# Fitting a nanobody to a molybdopterin binding motif

The surface this nanobody covers is mostly helical, with a short strand and a loop alongside, and it mixes hydrophobic side chains with polar and charged ones. It belongs to the target, a molybdopterin binding motif from Eubacteriales. All structures and binding outcomes here are computed predictions, with no assay behind them.

Target sequence: MERYGAVSSQTAIEMAEGVKKIASTDIGIAVTGIAGPDGGTDEKPVGLIYIALAHNSGTETRELRLTGNRIRIRNMTSLNAFDMIRKYVMKMKG

Starting nanobody: EVQLQESGGGLVQAGGSLRLSCAASGRTSDLDIMGWFRQAPGKEREFVAEINLSGGSTYYADSVKGRFTISRDNAKNTVYLQMNSLKPEDTAVYYCAALSLAGEPRVYWGQGTQVTVSS

This is the structural model for those sequences.
């Protein structure tokens, strides 16, 4: 996984669309970012996370700027990723 | 790499209870969230409940809050949905879902289990 040169919304979008193509579901999800404890820079700090959710109508993204240790950052990222899935599914029910 | 298998569906009278199970197998140590969705005939899939596997926090759709409970067996990568006070409107195929952020993030879906609530 590229930690610094690939931390962007565009990279997350491309990854999510690729995952959707090979996954067994209609949804692809991807995360890029810096969970720590090391690896951040001033421009791309630890806690900078991009999430993308690819689905049949397009691809949605979130940028997160999280604080705390690696465990907290991963936990918050997973909650946000699943929130995106939940909201997409809820919008589709009509 | 992760397979989800639902079980516990069936036919039940309104007001009754069922417990669904979702067993995860394969590379399960890195699952972050598991949850349940359902799809009624002619409708899109909708959210039911979720549980965060690191802290155990839960979240429910308004339509099931107070009637359904999601829980986890910490040792077995198995998630349960206890469904009480069932209504005909709960009739649907129930799908287990799981999210992993480890490595390449993935959403996994089970094959579904039918719940039919008769009046």
């Amino acid at each position: 996984m590229e930690r610094y040169g690939a931390v962007s919304s565009q990279t997350a979008i491309e990854m999510a669309e690729g995952v959707k193509k090979i996954a067994s579901t209609d949804i692809g999800i991807a995360v890029t970012g810096i969970a720590g404890p090391d690896g951040g820079t001033d421009e791309k700090p630890v806690g900078l996370i991009y999430i993308a959710l690819a689905h049949n109508s397009g691809t949605e993204t979130r940028e997160l700027r999280l604080t705390g240790n690696r465990i907290r950052i991963r936990n918050m990222t997973s909650l946000n990723a699943f929130d995106m899935i939940r909201k997409y599914v809820m919008k589709m029910k009509g | 790499e992760v397979q989800l298998q639902e079980s516990g569906g069936g036919l039940v009278q309104a007001g009754g209870s069922l417990r669904l199970s979702c067993a995860a197998s394969g590379r399960t140590s890195d699952l972050d969230i598991m949850g349940w969705f359902r799809q009624a005939p002619g409708k899109e899939r909708e959210f039911v409940a979720e549980i965060n596997l690191s802290g155990g926090s839960t979240y429910y759709a308004d339509s099931v809050k107070g009637r359904f409970t999601i829980s986890r067996d910490n040792a077995k990568n198995t998630v349960y949905l206890q469904m009480n006070s069932l209504k005909p409107e709960d009739t649907a195929v129930y799908y287990c879902a799981a999210l992993s952020l480890a490595g390449e993030p993935r959403v996994y879906w089970g094959q579904g289990t039918q719940v039919t609530v008769s009046s």

Residues are numbered sequentially along each chain, not by an antibody scheme. Each trial makes mutations in the baseline, the best nanobody so far, whose binding loops are CDR1, CDR2 and CDR3.

## Trial 1: Y59Q/R106K

Would I regret ordering Y59Q/R106K? Probably, as predicted binding gets worse. The binder's Tyr59 in CDR2 rests against target Arg86, while its Arg106 in CDR3 only grazes target Val19 and Ile29. Glutamine removes an aromatic ring, whereas lysine keeps the positive charge. The ring seems the likelier loss, but the variant has no reliable pose to confirm this.

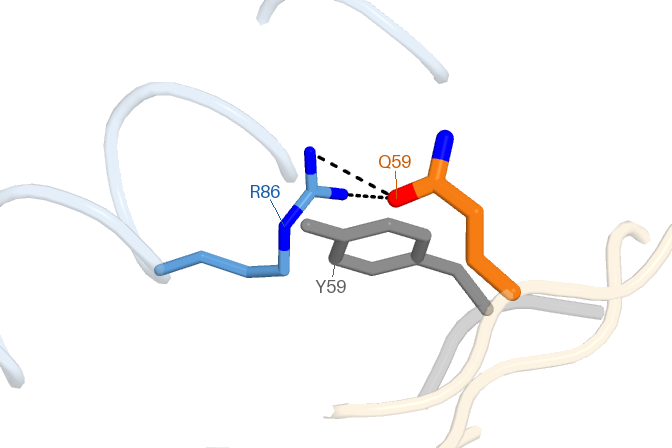
Y59Q beside target Arg86, with the old side chain gray, the new one orange and the target blue. Each close-up shows one of several predicted models, with close polar atoms joined by dashes; the text counts only contacts that most of the models share.

## Trial 2: I33V/L99A/A102T/V107N

Does I33V/L99A/A102T/V107N hurt binding? Yes, the predicted loss is large. In the baseline, the binder's Ile33 and Leu99 cover target Ser78 and Phe82, and its Val107 meets target Ile85. Shrinking the first two and making the third polar may strip away hydrophobic packing, while A102T alters a marginal contact with target Arg74. The variant cannot be placed confidently, so the blame stays uncertain.

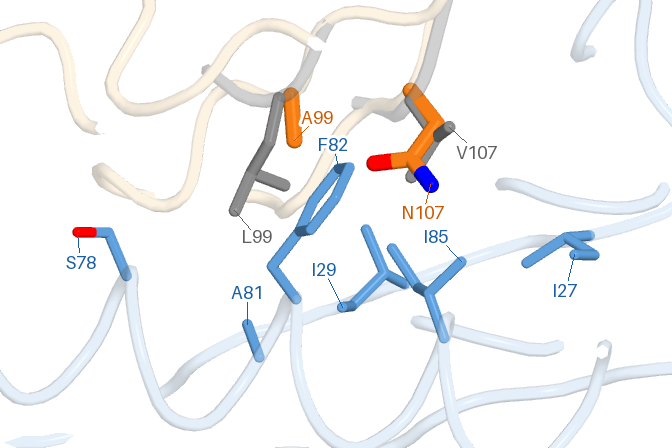
V107N and L99A laid onto the baseline pose, near target Ser78, Phe82 and Ile85.

## Trial 3: N52I/L101D

Would N52I/L101D loosen the binder's grip? Yes, it is expected to weaken it greatly. Binder Asn52 in CDR2 lies against target Leu79, and binder Leu101 in CDR3 against target Thr77 and Ser78. No dependable pose emerges for the variant. Burying aspartate's charge in place of leucine is a plausible penalty, though N52I may contribute.

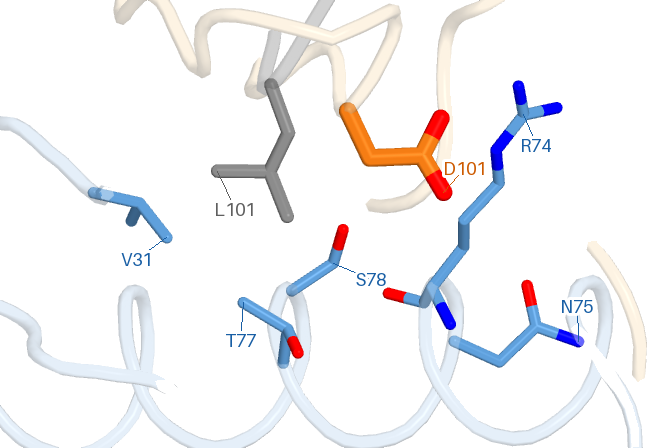
L101D near target Val31, Arg74, Thr77 and Ser78.

## Trial 4: G55L/V107L

Does G55L/V107L gain or lose affinity? It gains predicted affinity and becomes the baseline. In CDR2, Gly55 has no steady contact, but leucine reaches target Asn75. In CDR3, Leu107 keeps valine's contact with target Ile85 and extends to Ile27. Binder Asn52 also picks up a hydrogen bond to target Ser78. Both larger side chains seem to fill unused space, and either could drive the gain.

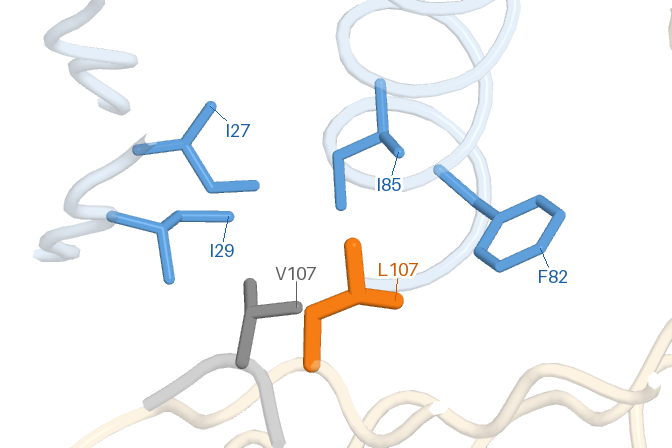
V107L among target Ile27, Ile29, Phe82 and Ile85.

## Trial 5: M34T/L101I

Does M34T/L101I leave the target more firmly bound than the baseline does? Yes, the modelled hold is firmer, and both mutations carry forward. Binder Ile101 keeps leucine's contacts with target Thr77 and Ser78 and adds Arg74, so branching nearer the backbone may fit better. Position 34 in CDR1 makes no steady contact before or after, though it could act indirectly. The hydrogen bond from binder Asn52 to target Ser78 disappears.

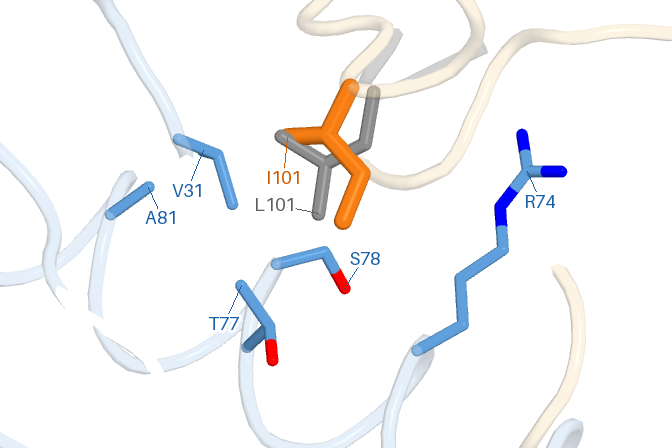
L101I beside target Arg74, Thr77 and Ser78.

## Trial 6: I33T/G35R/L55F/L107F

Does I33T/G35R/L55F/L107F improve binding? No, computed binding is far worse, with no trustworthy pose. Binder Ile33 sits against target Phe82 and binder Gly35 just brushes it, so threonine and arginine would bring polarity, charge and bulk to a hydrophobic ring. The new phenylalanines might also crowd the places where leucines meet target Asn75, Ile27 and Ile85.

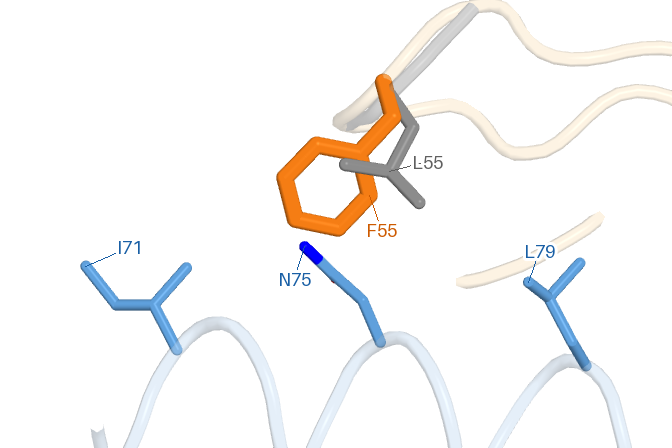
L55F laid onto the baseline pose, near target Ile71, Asn75 and Leu79.

## Trial 7: I33V/N52H/A102I/P105A

Is I33V/N52H/A102I/P105A an order I would regret? No, predicted binding improves, and this becomes the baseline. Binder His52 keeps the contact with target Leu79, adds Asn75 and hydrogen-bonds to Ser78. Binder Ile102 settles against target Arg74, which alanine hardly reaches.

The other mutations trim contacts: binder Val33 lets go of target Leu79, and binder Ala105 keeps target Ile29 but loses Ala30 and Val31. The gains at 52 and 102 plausibly outweigh these losses, although no mutation is tested alone.

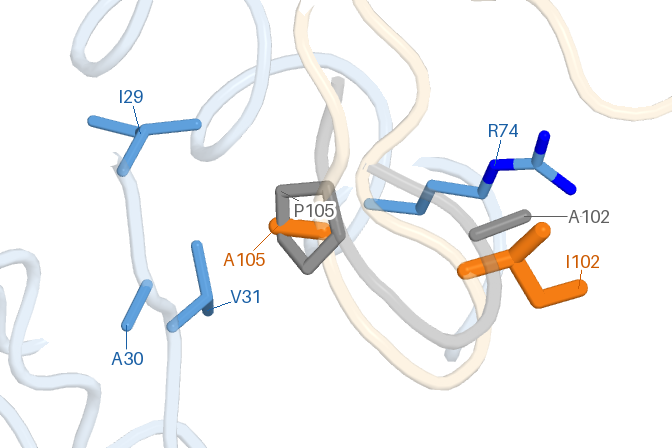
P105A and A102I with target Ile29, Ala30, Val31 and Arg74.

## Trial 8: L55G/L107V

Does L55G/L107V hurt binding? Yes, undoing trial 4 lowers predicted binding. Binder Leu55 by now touches target Asn75 and Leu79, and glycine loses both, while binder Val107 keeps target Ile85 but falls short of Ile27. A hydrogen bond from binder Ser54 to target Asn75 returns, apparently without making up for the leucines' reach.

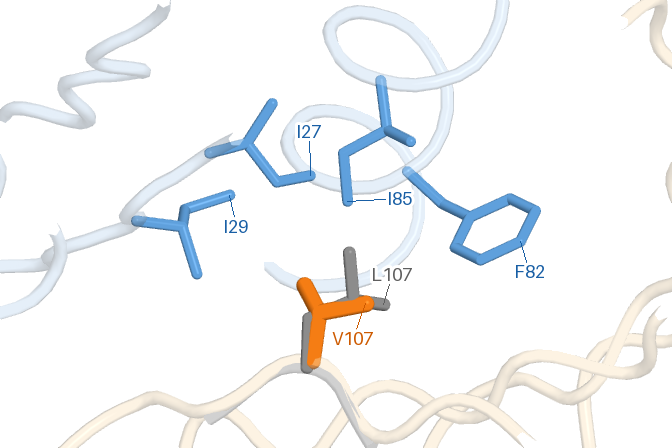
L107V among target Ile27, Ile29, Phe82 and Ile85.

## Trial 9: E50R/L55I

Would E50R/L55I weaken the grip on the target? No, binding is predicted to hold about steady, and the baseline stays. In CDR2, Arg50 still lies against target Phe82 but loses glutamate's salt bridge to Arg86. Binder Ile55 keeps target Asn75 and gives up Leu79. The contacts do not explain why these losses are tolerated, but the salt bridge appears dispensable here.

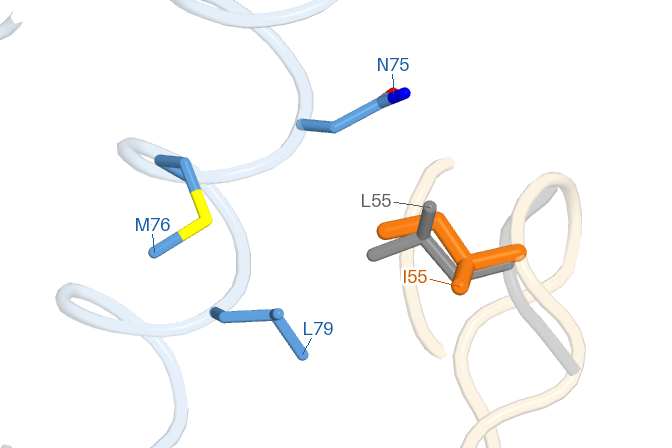
L55I near target Asn75, Met76 and Leu79.

## Trial 10: L55G/I102A

Does affinity rise or fall with L55G/I102A? Computed affinity falls. Binder Gly55 again leaves target Asn75 and Leu79, and binder Ala102 scarcely reaches target Arg74. Elsewhere, binder Ser54 hydrogen-bonds to target Asn75 and binder Ala105 meets target Val31, but these seem a poor exchange for the larger side chains.

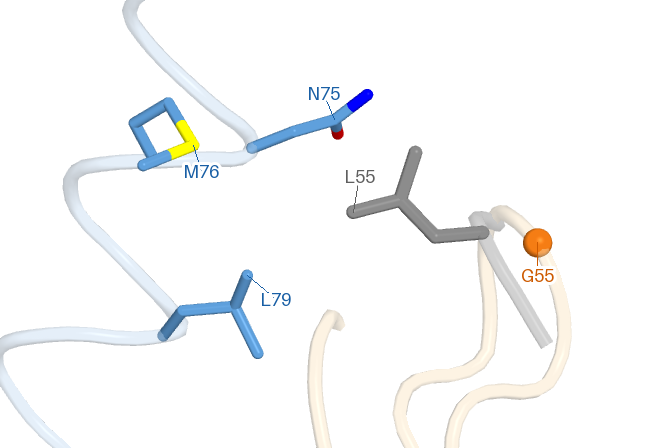
L55G near target Asn75, Met76 and Leu79.

## Trial 11: V33S/G35D

Is the target held more firmly with V33S/G35D? No, it is predicted to be held far less firmly. In CDR1, Val33 covers target Ser78 and Phe82, whereas serine only skims Phe82. Binder Asp35 now presses on that ring, as does binder Leu107. New contacts need not help: a carboxylate against a hydrophobic ring probably sheds water without gaining a polar partner.

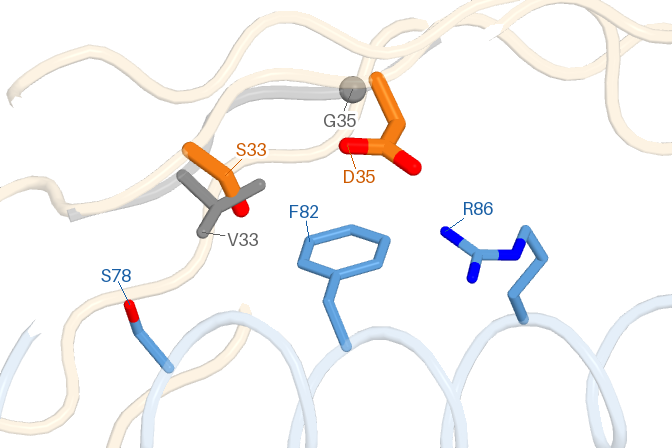
V33S and G35D with target Ser78, Phe82 and Arg86.

## Trial 12: G35D/Y59H/A97K/I102V

Does G35D/Y59H/A97K/I102V improve binding? No, predicted binding drops sharply, and the pose is uncertain. The binder's small Gly35 and Ala97 both border target Phe82, so charges there may be costly. Y59H and I102V also shrink the side chains that meet target Arg86 and Arg74, respectively, and their effects cannot be separated out.

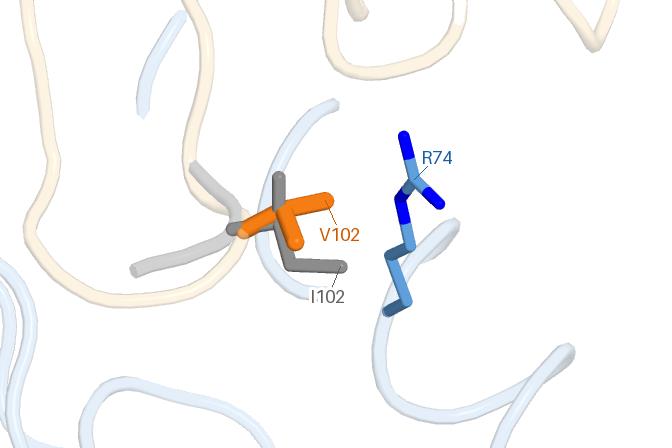
I102V beside target Arg74.

## Trial 13: L31V/A97L/L99N/A105S

Would I be sorry to have ordered L31V/A97L/L99N/A105S? Probably, since modelled binding is much worse. Binder Leu99 now rests on target Ala81 and Phe82, a nonpolar patch that asparagine should suit poorly, and A97L might crowd the same ring. L31V and A105S alter positions beside target Arg74 and Ile29. Without a credible pose, these explanations remain guesses.

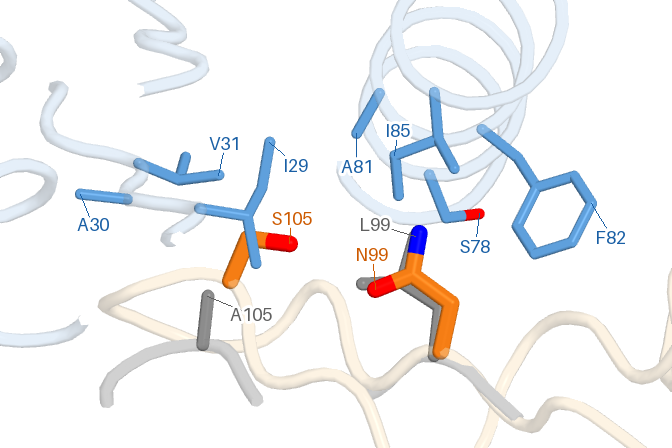
A105S and L99N laid onto the baseline pose, near target Ile29, Ala81 and Phe82.

## Trial 14: L99E/I102L

Does L99E/I102L harm binding? Yes, predicted binding weakens. Binder Glu99 trades target Ala81 for Ser78, stays against Phe82 and hydrogen-bonds to its backbone. Binder Leu102 meets target Arg74, as isoleucine does. The likelier cost is therefore an acidic group in a nonpolar site, which the hydrogen bond may not repay.

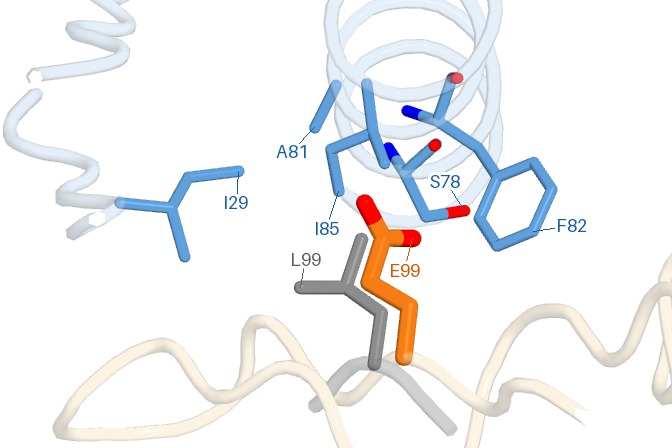
L99E among target Ser78, Ala81, Phe82 and Ile85.

## Trial 15: L55G/S57I/A97V/A105S

Would L55G/S57I/A97V/A105S hurt the binder's grip? Yes, a weaker grip is expected. CDR3 gains contacts: Val97 meets target Phe82, and Ser105 adds target Ala30 and a hydrogen bond to the Val31 backbone. Further packing appears on target Ile85, Arg86 and Val89.

In CDR2, however, neither Gly55 nor Ile57 holds a steady contact, and His52 leaves target Asn75. Binder Asp30 also loses its backbone hydrogen bond to target Arg74, and binder Glu44 leaves target Met92. The losses seem to dominate.

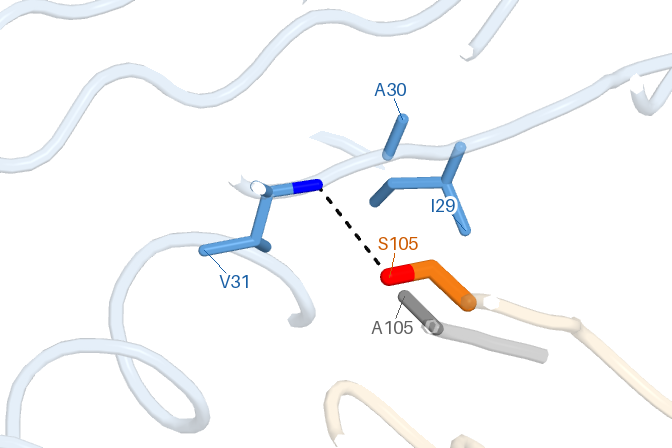
A105S beside target Ile29, Ala30 and Val31.

## Trial 16: V33I/H52L

Does V33I/H52L gain or lose affinity? Neither, as predicted affinity is about the same, so the baseline stays. Binder Leu52 keeps target Asn75 and Leu79 but cannot make histidine's hydrogen bond to Ser78, while binder Ile33 regains target Leu79. At target Asn75, a hydrogen bond from binder Ser54 replaces the contact from binder Leu55. These exchanges may roughly cancel.

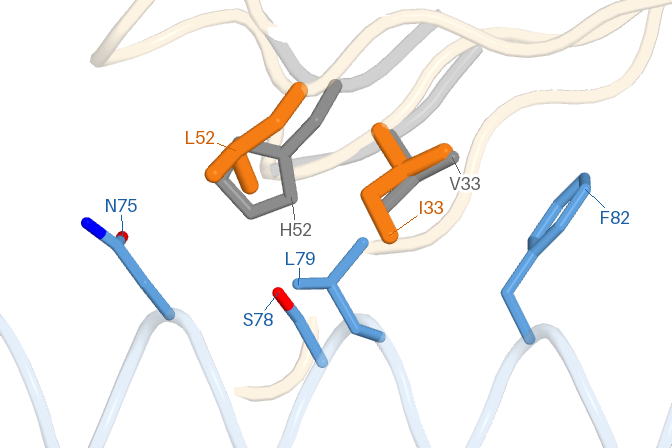
H52L and V33I with target Asn75, Ser78, Leu79 and Phe82.

## Trial 17: Y59L/I101D/A105G/L107H

Does Y59L/I101D/A105G/L107H bind more firmly than the baseline? No, computed binding is far weaker, and no convincing pose is found. Binder Ile101 nestles among target Val31, Arg74, Thr77 and Ser78. As in trial 3, aspartate there accompanies a large loss despite the nearby arginine. The other mutations may disturb packing on target Arg86, Ile29, Ile27 and Ile85, and glycine could loosen CDR3.

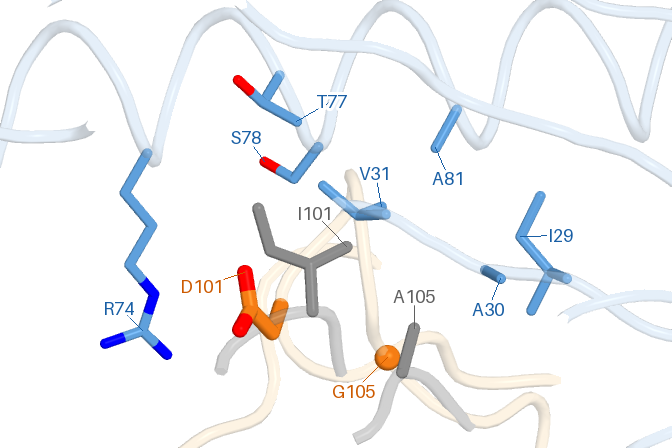
I101D and A105G laid onto the baseline pose, near target Ile29, Val31, Arg74 and Thr77.

## Trial 18: L31Q/L99R

Does L31Q/L99R strengthen binding? No, predicted binding is far worse. Leu31 in CDR1 only grazes target Arg74, whereas binder Leu99 lies directly on target Ala81 and Phe82. The variant's placement is unresolved, but a long, charged arginine on that patch is the stronger suspect, in keeping with the other polar replacements at 99.

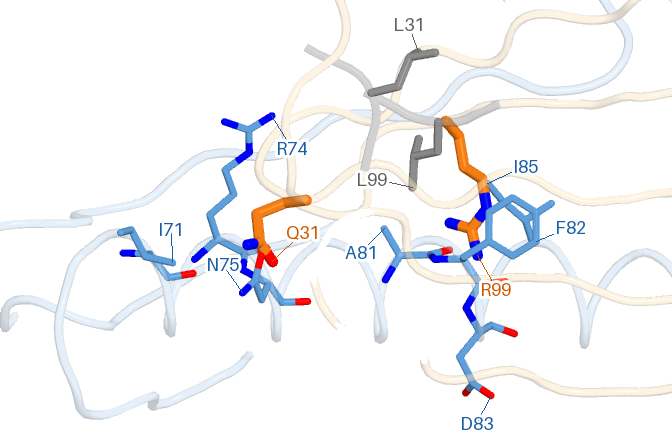
L99R and L31Q laid onto the baseline pose, near target Arg74, Ala81 and Phe82.

## Trial 19: S54T/I101L/R106M/L107A

Would I regret ordering S54T/I101L/R106M/L107A? Probably, because predicted binding falls steeply. Binder Leu101 loses target Val31 and Arg74, and binder Ala107 hardly reaches target Ile27 and Ile85. Binder positions 54 and 106 remain marginal, while framework Phe37 gains target Arg86. Lost packing at 101 and 107 is the simplest reading, suggesting that shape and length matter even among hydrophobic residues.

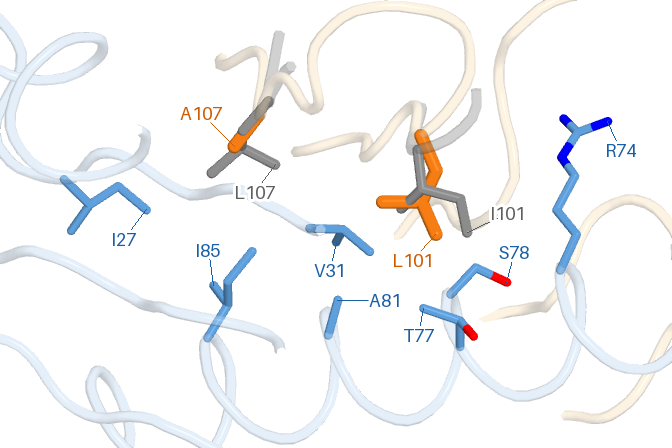
I101L and L107A with target Ile27, Val31, Arg74 and Ile85.

## What this target wants from a binder

The best design is the baseline from trial 7, which carries I33V/M34T/N52H/G55L/L101I/A102I/P105A/V107L. It is predicted to bind far better than the start, with moderate confidence in the modelled interface.

Final nanobody: EVQLQESGGGLVQAGGSLRLSCAASGRTSDLDVTGWFRQAPGKEREFVAEIHLSLGSTYYADSVKGRFTISRDNAKNTVYLQMNSLKPEDTAVYYCAALSIIGEARLYWGQGTQVTVSS

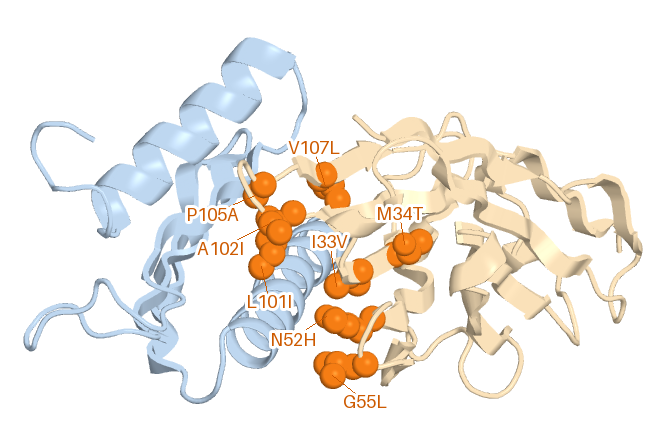
The final complex, with the target pale blue, the binder pale orange and side chains that differ from the start as orange spheres.

The predictions favor well-fitted aliphatic side chains along the target's helical face. In CDR3, that means Leu99 on target Ala81 and Phe82, Ile101 between target Val31 and the helix, Ile102 on target Arg74, and Leu107 spanning target Ile27 and Ile85. CDR1 suits valine or isoleucine at 33, against target Phe82. CDR2 suits histidine or leucine at 52 and leucine or isoleucine at 55, near target Asn75. Because mutations always come in groups, each preference is an inference.

Among polar contacts, the salt bridge from binder Glu50 and the hydrogen bond from binder His52 appear replaceable. The binder's Asp30 and Asp32, which engage target Arg74, go untested, as do its framework residues Phe37, Glu44 and Phe47. Binder Tyr59 seems worth keeping against target Arg86.

The predictions favor keeping binder positions 35 and 97 small and uncharged, and avoiding glycine at 55, short side chains at 107, and polar or charged ones at 33, 99, 101 and 107. Most consistently, they favor nonpolar side chains closely fitted around target Phe82.